The binder covered a mixed surface of helices and loops on an Imm42 family immunity protein from Pseudomonas. The target's helices presented T50, M54, V57 and Y86, while its loops contributed W27, the stretch from E44 to Q47, and N106, P109 and D112.

Target sequence: MSYYNAGKKDSFSVYCSTLAPSFRSGWMTVNLYLDSHLIGVKEEITQIDTFLNMINVKFDNYDLDYADSLRNLDKSTVLSQIEQGYEHSKNWIDSSKIGALFLSLNLTPCLDGDVVVLLMLETTDRVIWRAHDDDVVREIFLPPGYVKNTLNDVINFFSPPKNHD

The starting design, an 87-residue minibinder, met this surface mainly through its first helix, with support from helices 2 and 4.

Starting sequence: DELRRRAYLVRRFRRSAKFMAGQLEMTGNAEKFREHIELYIERVDDEKARELIREEAPYYLELAERVERGEISARELVERAKEEAER

Predicted starting complex, target first:
């Protein structure tokens, strides 16, 4: 059994676990903590490589101006616009633009049905979410760049070591 | 009981394939999709389940080739993968 946690549970954290002897199996369960709320299901697994790939894709595709355009909308409106916008998108360019803000989208089966939206704003990271088993829309404001830095810690933990002796 | 475990592992693959298809839609990268499918099969720890998954994988790989050739959209691959995950 192995565990890894990046970030703080009372803010935003990524909790990775496996029942296998190590993460070298290539499998893990991923849960999030947001404002001390546990997000996701413990009985699902994800392929580590697909998880890391999607994190990189979301930040490579992240449109800061689009996120800024949503900055003054209330949490329920932002979440609805992101969910409905993705559902009605017509091409992969639009899907990837919306999907980058839709942090939980296509990330892992462990978060299936959980809606987590990240607005990376100039002065704050605004995280808005609704868990799959809950109808309450929640939000938290974090230091700017906090979420991306936390996810980069996850990427670094699972990345193969570079040549070194 | 073994039969139920194998059915579970195949259903888990279909759910993972749905997520990988969604990733293809966001990236346009059919090569990465094929790589992830192949890695999934390599890492399945049950020989019988791996064999069943290996029999299903061509369906997804052929659809990804059609997306790459412009014959179908990535959204269509996602929708078909969703259908398989619900079986």
């Amino acid at each position: 059994m192995s565990y890894y946690n990046a970030g703080k549970k009372d803010s935003f954290s990524v909790y990775c676990s496996t029942l296998a002897p190590s993460f070298r199996s290539g499998w893990m369960t991923v849960n999030l903590y947001l404002d001390s709320h546990l997000i996701g299901v413990k009985e699902e697994i994800t392929q580590i490589d697909t998880f890391l790939n999607m994190i990189n894709v979301k930040f490579d595709n992240y449109d800061l101006d689009y996120a800024d355009s949503l900055r003054n909308l209330d949490k329920s409106t932002v979440l609805s616009q992101i969910e409905q916008g993705y559902e009605h998108s017509k091409n992969w360019i639009d899907s990837s633009k919306i999907g980058a803000l839709f942090l939980s989208l296509n990330l892992t089966p462990c978060l299936d049905g959980d809606v987590v939206v990240l607005l990376m704003l100039e002065t704050t990271d605004r995280v808005i979410w609704r868990a799959h088993d809950d109808d309450v829309v929640r939000e938290i404001f974090l230091p700017p760049g906090y979420v991306k830095n936390t996810l980069n810690d996850v990427i670094n933990f699972f990345s193969p070591p570079k040549n070194h002796d | 009981d073994e039969l139920r475990r194998r059915a579970y592992l195949v259903r888990r693959f279909r759910r993972s394939a749905k997520f990988m298809a969604g990733q293809l839609e966001m990236t346009g990268n059919a090569e990465k999709f094929r790589e992830h499918i192949e890695l999934y099969i390599e890492r399945v720890d049950d020989e019988k389940a791996r064999e069943l998954i290996r029999e299903e994988a061509p369906y997804y790989l052929e659809l990804a080739e059609r997306v790459e050739r412009g014959e179908i959209s990535a959204r269509e691959l996602v929708e078909r993968a969703k259908e398989e995950a619900e079986r």

All structures and changes in binding came from computation, not experiment. Each mutant was built on the current lead, the best design up to that point, and compared with it.

## Mutant 1

S16T and M26R both changed helix 1. S16 had grazed the target's P109, while M26 had packed against target residues M54, S96 and G99 and hydrogen-bonded through its backbone to N61. In silico, affinity declined relative to the starting design. The binder docked differently, with T16 bonding to the target's E44 and R26 finding no stable partner. A charged side chain probably suited methionine's largely nonpolar site poorly.

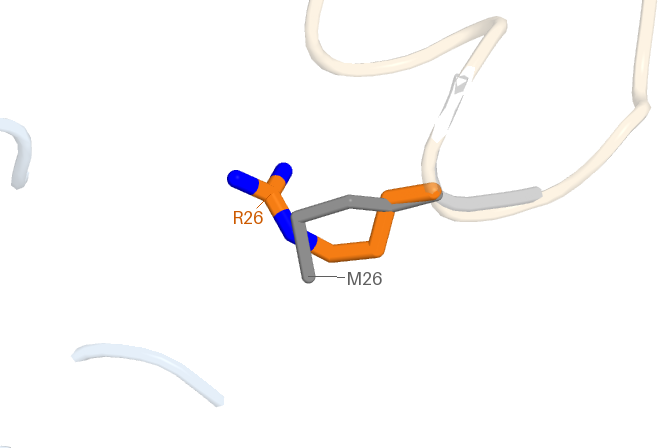
M26R, with the old side chain in gray overlaid on the new in orange; target residues, elsewhere blue, are too distant to appear. Each close-up shows one of several predicted models, with close polar atoms joined by dashes; a bond that most other predictions lack is treated as absent in the text.

## Mutant 2

F19T and T27F replaced a helix 1 ring lying against the target's N106, T108, P109 and D112, and a threonine touching its V57. With both introduced, the predicted complex was weaker. F27 reached the target's M54 as well as V57, but T19 kept only N106. The small threonine may have surrendered most of one patch without gaining another.

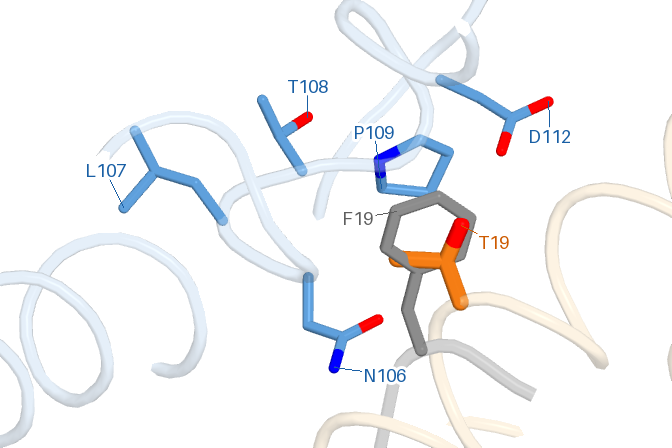
F19T beside target residues N106, T108, P109 and D112.

## Mutant 3

Y8E in helix 1 accompanied R43E in helix 2. Y8 had brushed the target's E43, and the binder's R43 had contacted target G26 and W27 and formed a salt bridge with D49. Of the starting design and this mutant, the better predicted binder was the mutant, which became the current lead. E8 made no lasting contact, and the binder's new E43 rested on target W27 without the salt bridge. Binder R12 gained a hydrogen bond to the target's backbone, but other bonds disappeared, so the contacts did not readily explain the gain.

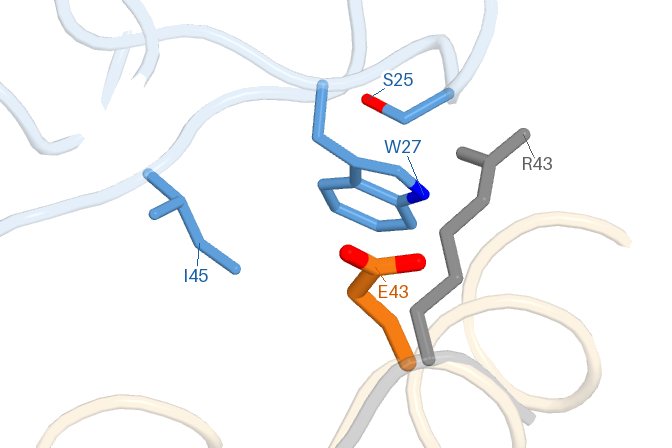
R43E in overlay, with target residues S25, W27 and I45.

## Mutant 4

F19Q removed the ring from the target's N106–D112 patch, and E43F replaced the binder glutamate resting on target W27. Computed affinity improved over the current lead, and both substitutions were carried forward. In a shifted pose, Q19 hydrogen-bonded to the target's T46 and Q47 backbone and packed against T50 and P109. Binder R12 and R15 settled onto target W27, while F43 had no steady partner. An amide can both donate and accept hydrogen bonds, making Q19 a plausible contributor, though neither substitution was tested alone.

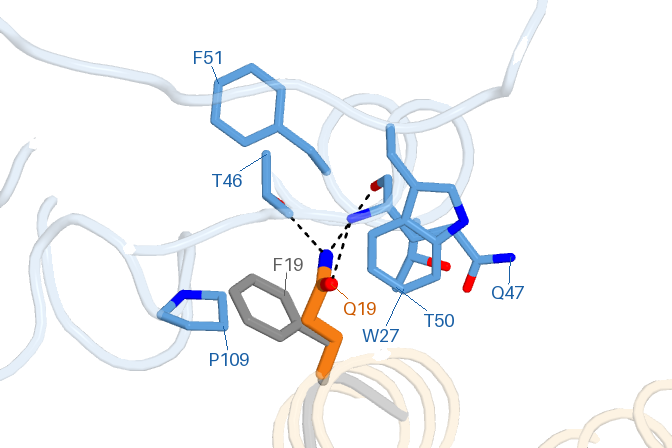
F19Q in overlay, among target residues T46, Q47, T50 and P109.

## Mutant 5

Q23V in helix 1 was paired with R75M in helix 4. Q23 had bonded to the target's T50 backbone and touched M54, and R75 had bonded to its Y86 and S89. With these substitutions, the modelled complex was far weaker. The binder took another pose, with V23 against target M54 and N106 and M75 disengaged. Neither new side chain could donate a hydrogen bond, a likely reason for the drop.

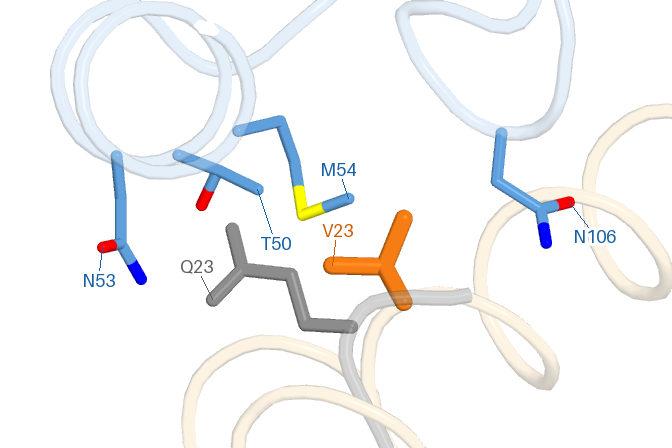
Q23V with target residues T50, N53, M54 and N106.

## Mutant 6

R11K altered a helix 1 arginine that had bonded to the target's E43 backbone and leaned on I45, while G28L enlarged a loop glycine just reaching target W92. Of the two designs, the current lead was predicted to bind better. L28 packed against W92, but K11 lost its hold and binder R12 and R15 left target W27. Lysine kept the charge but perhaps lacked arginine's reach and bonding geometry.

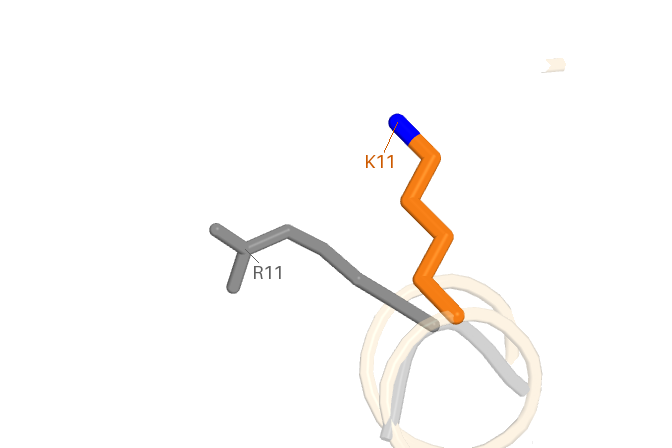
R11K in overlay, with no target residue near enough to draw.

## Mutant 7

Q19F restored phenylalanine where glutamine had bonded to the target's T46 and Q47, and K82R changed a helix 4 residue with no stable contact. In silico, affinity fell below that of the current lead. F19 returned to its earlier patch as the pose shifted, and R82 formed a salt bridge with target E87. That bridge apparently could not replace the glutamine's bonds and the packing lost at target W27.

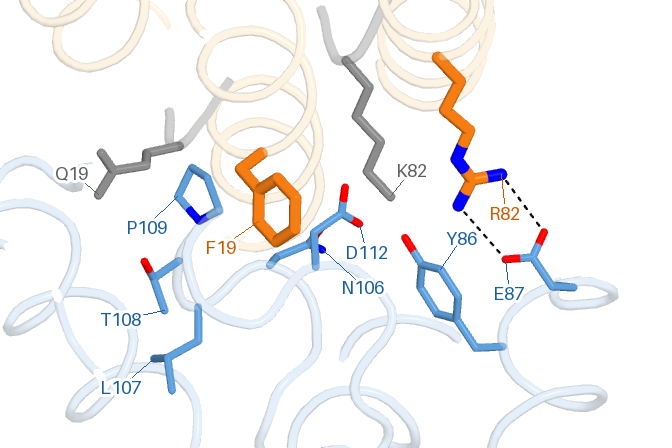
Q19F and K82R with target residues E87, N106, P109 and D112.

## Mutant 8

S16T came with M26Q. In the current lead, S16 touched the target's W27 and bonded to Q47, while M26 nestled among target M54, S95, G99 and L105. Once both were introduced, the predicted complex was much weaker. On the target, T16 touched only P109 and Q26 only M54. Glutamine was probably too polar for this site, and threonine's extra methyl may have hindered the bond to Q47.

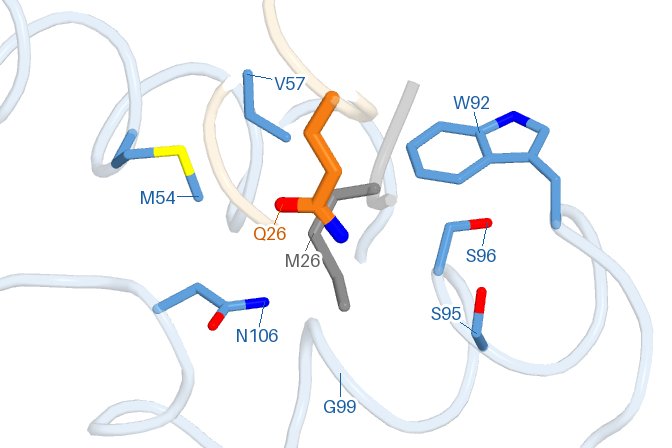
M26Q among target residues M54, V57, S95 and G99.

## Mutant 9

Q19I and Q23G removed two amides, the first bonded to the target's T46 and Q47 and the second to its T50 backbone. Between mutant and current lead, the better computed binder was the lead, by far. I19 moved to the patch that phenylalanine had used, and G23 scarcely reached the target. Lost hydrogen bonds probably mattered, and glycine may also have loosened helix 1.

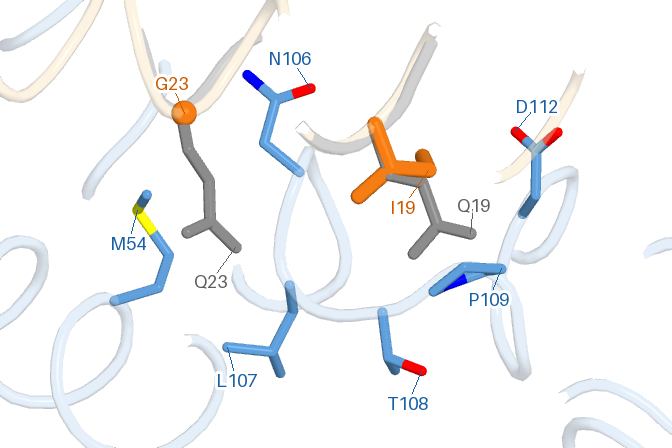
Q19I and Q23G in overlay, with target residues M54, N106, P109 and D112.

## Mutant 10

E25K and R75K changed two residues that both hydrogen-bonded to the target's Y86. E25 had also bonded to target N106, and R75 to target S89. Predicted affinity declined relative to the current lead. K25 lay against target Y86 and S95, while K75 merely skimmed target E87. Neither lysine reproduced the hydrogen bonds, suggesting that this region needed well-placed polar groups.

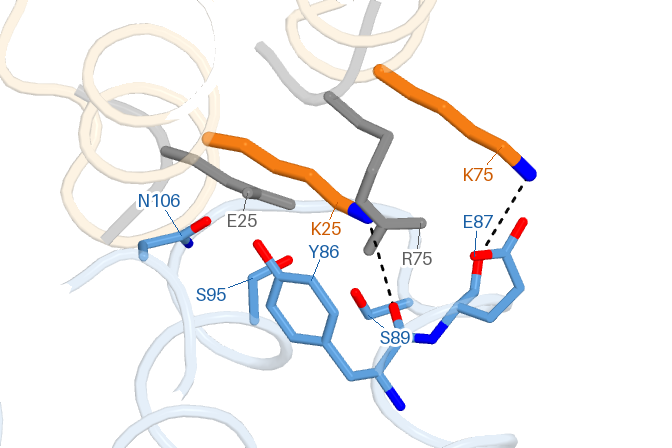
E25K and R75K near target residues Y86, E87, S89 and S95.

## Mutant 11

R15Q was combined with E25N. R15 had lain across the target's W27 and I45 and formed a salt bridge with E44, while E25 had linked target Y86 and N106. With this pair in place, the modelled complex was far weaker. Q15 only grazed target D112, and N25 moved to target W92. Both shorter, neutral side chains probably lacked the reach and charge to hold the old partners.

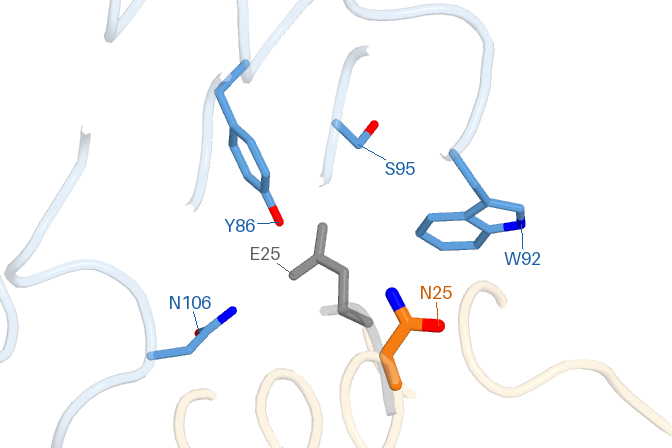
E25N with target residues Y86, W92, S95 and N106.

## Mutant 12

Q19F again replaced the glutamine bonded to the target's T46 and Q47, now alongside Y40K, at a helix 2 tyrosine lightly touching target W27 and Q47. Of the two designs, the current lead was much the better predicted binder. In a different pose, F19 lay along the target's N106–D112 stretch, and K40 formed a salt bridge with its E44 and touched I45. Once more, a new ion pair seemed unable to offset the rearrangement.

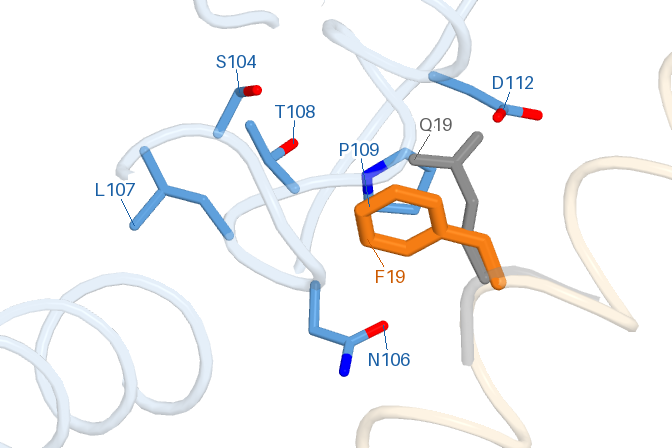
Q19F in overlay, beside target residues N106, L107, T108, P109 and D112.

## Mutant 13

R12W and S16T changed two helix 1 residues resting on the target's W27, with S16 also bonded to target Q47. In silico, affinity dropped far below that of the current lead. W12 packed on target I45 instead, T16 made only glancing contacts, and binder R15 also left W27. Dismantling the cluster around that ring was the likely cost.

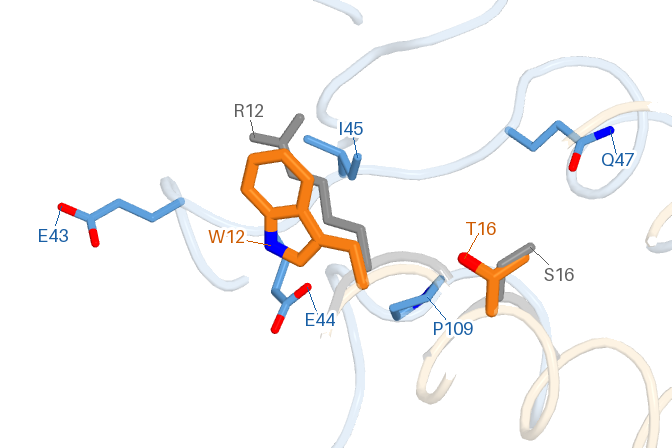
R12W and S16T in overlay, with target residues E44, I45, Q47 and P109.

## Mutant 14

K18M replaced a helix 1 lysine salt-bridged to the target's D112, and M26I the methionine seated among its M54, S95, G99 and L105. When both were introduced, the computed complex was much weaker. No reliable pose emerged, so new contacts could not be assigned. The missing charge or isoleucine's branched shape could have been responsible.

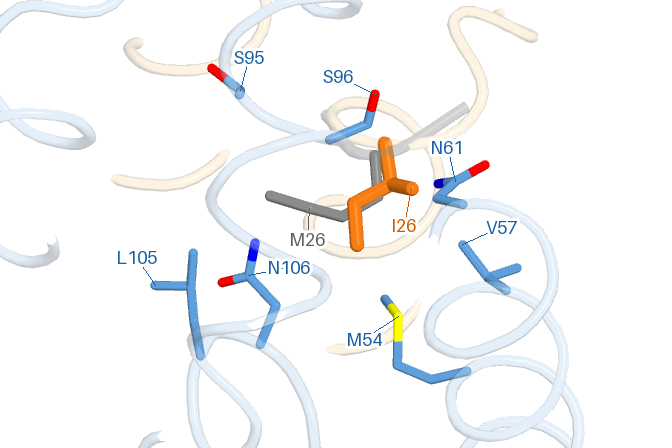
M26I laid onto the earlier pose, with target residues M54, N61, S95 and L105.

## Mutant 15

E8P and G28Y altered positions in faint contact with the target's I45 and W92, respectively. Of the mutant and the current lead, the lead was expected to bind better. Y28 packed against W92, P8 had no steady partner, and binder R12 and R15 slipped off target W27. Proline may have distorted helix 1, or bulk at position 28 may have nudged the pose, which had also shifted with leucine there.

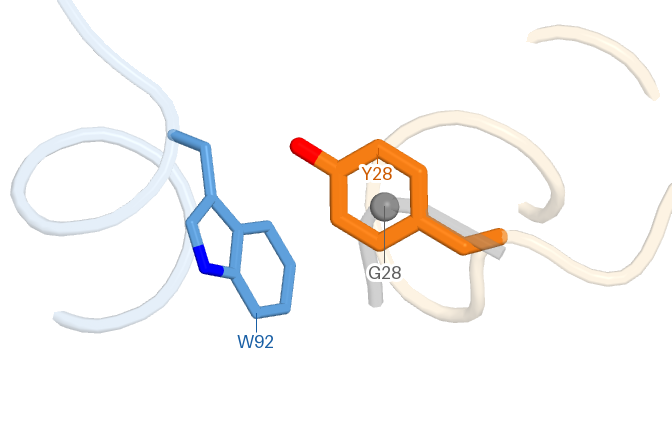
G28Y beside the target's W92.

## The resulting design

Mutant 4 was the best overall. It differed from the start by Y8E, F19Q and R43F and was predicted to bind far better, with a confidently modelled interface.

Final sequence: DELRRRAELVRRFRRSAKQMAGQLEMTGNAEKFREHIELYIEFVDDEKARELIREEAPYYLELAERVERGEISARELVERAKEEAER

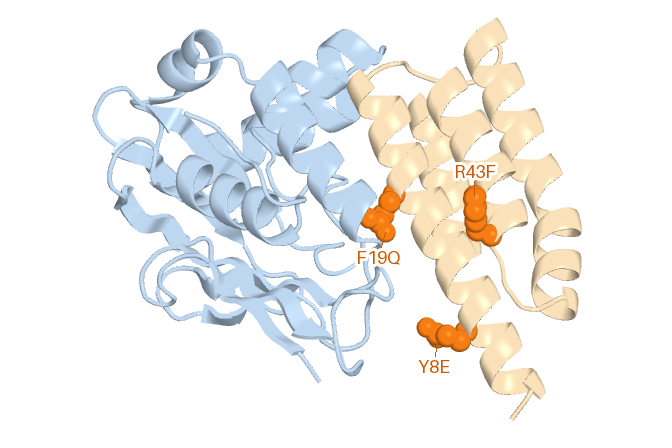
The whole final complex, with the target in pale blue, the binder in pale orange and side chains changed from the start as orange spheres.

The predictions favored an interface carried by the binder's first helix. Arginines at 11, 12 and 15 and a small serine at 16 engaged the target's W27 and E43–Q47 loop. Glutamines at 19 and 23 supplied hydrogen bonds to target T46, Q47 and T50, and a flexible, nonpolar methionine at 26 fitted beside target M54 and L105. Binder K18 offered a positive charge to target D112, while binder E25 and R75 shared target Y86.

The predictions disfavored mutants with nonpolar residues at 19, valine or glycine at 23, polar or branched residues at 26, threonine at 16, bulk at 28, or replacements at 25 and 75. Because substitutions came in pairs, each preference remained an inference. New salt bridges or extra packing repeatedly failed to raise predicted affinity when the binder also lost its seat on the target's W27.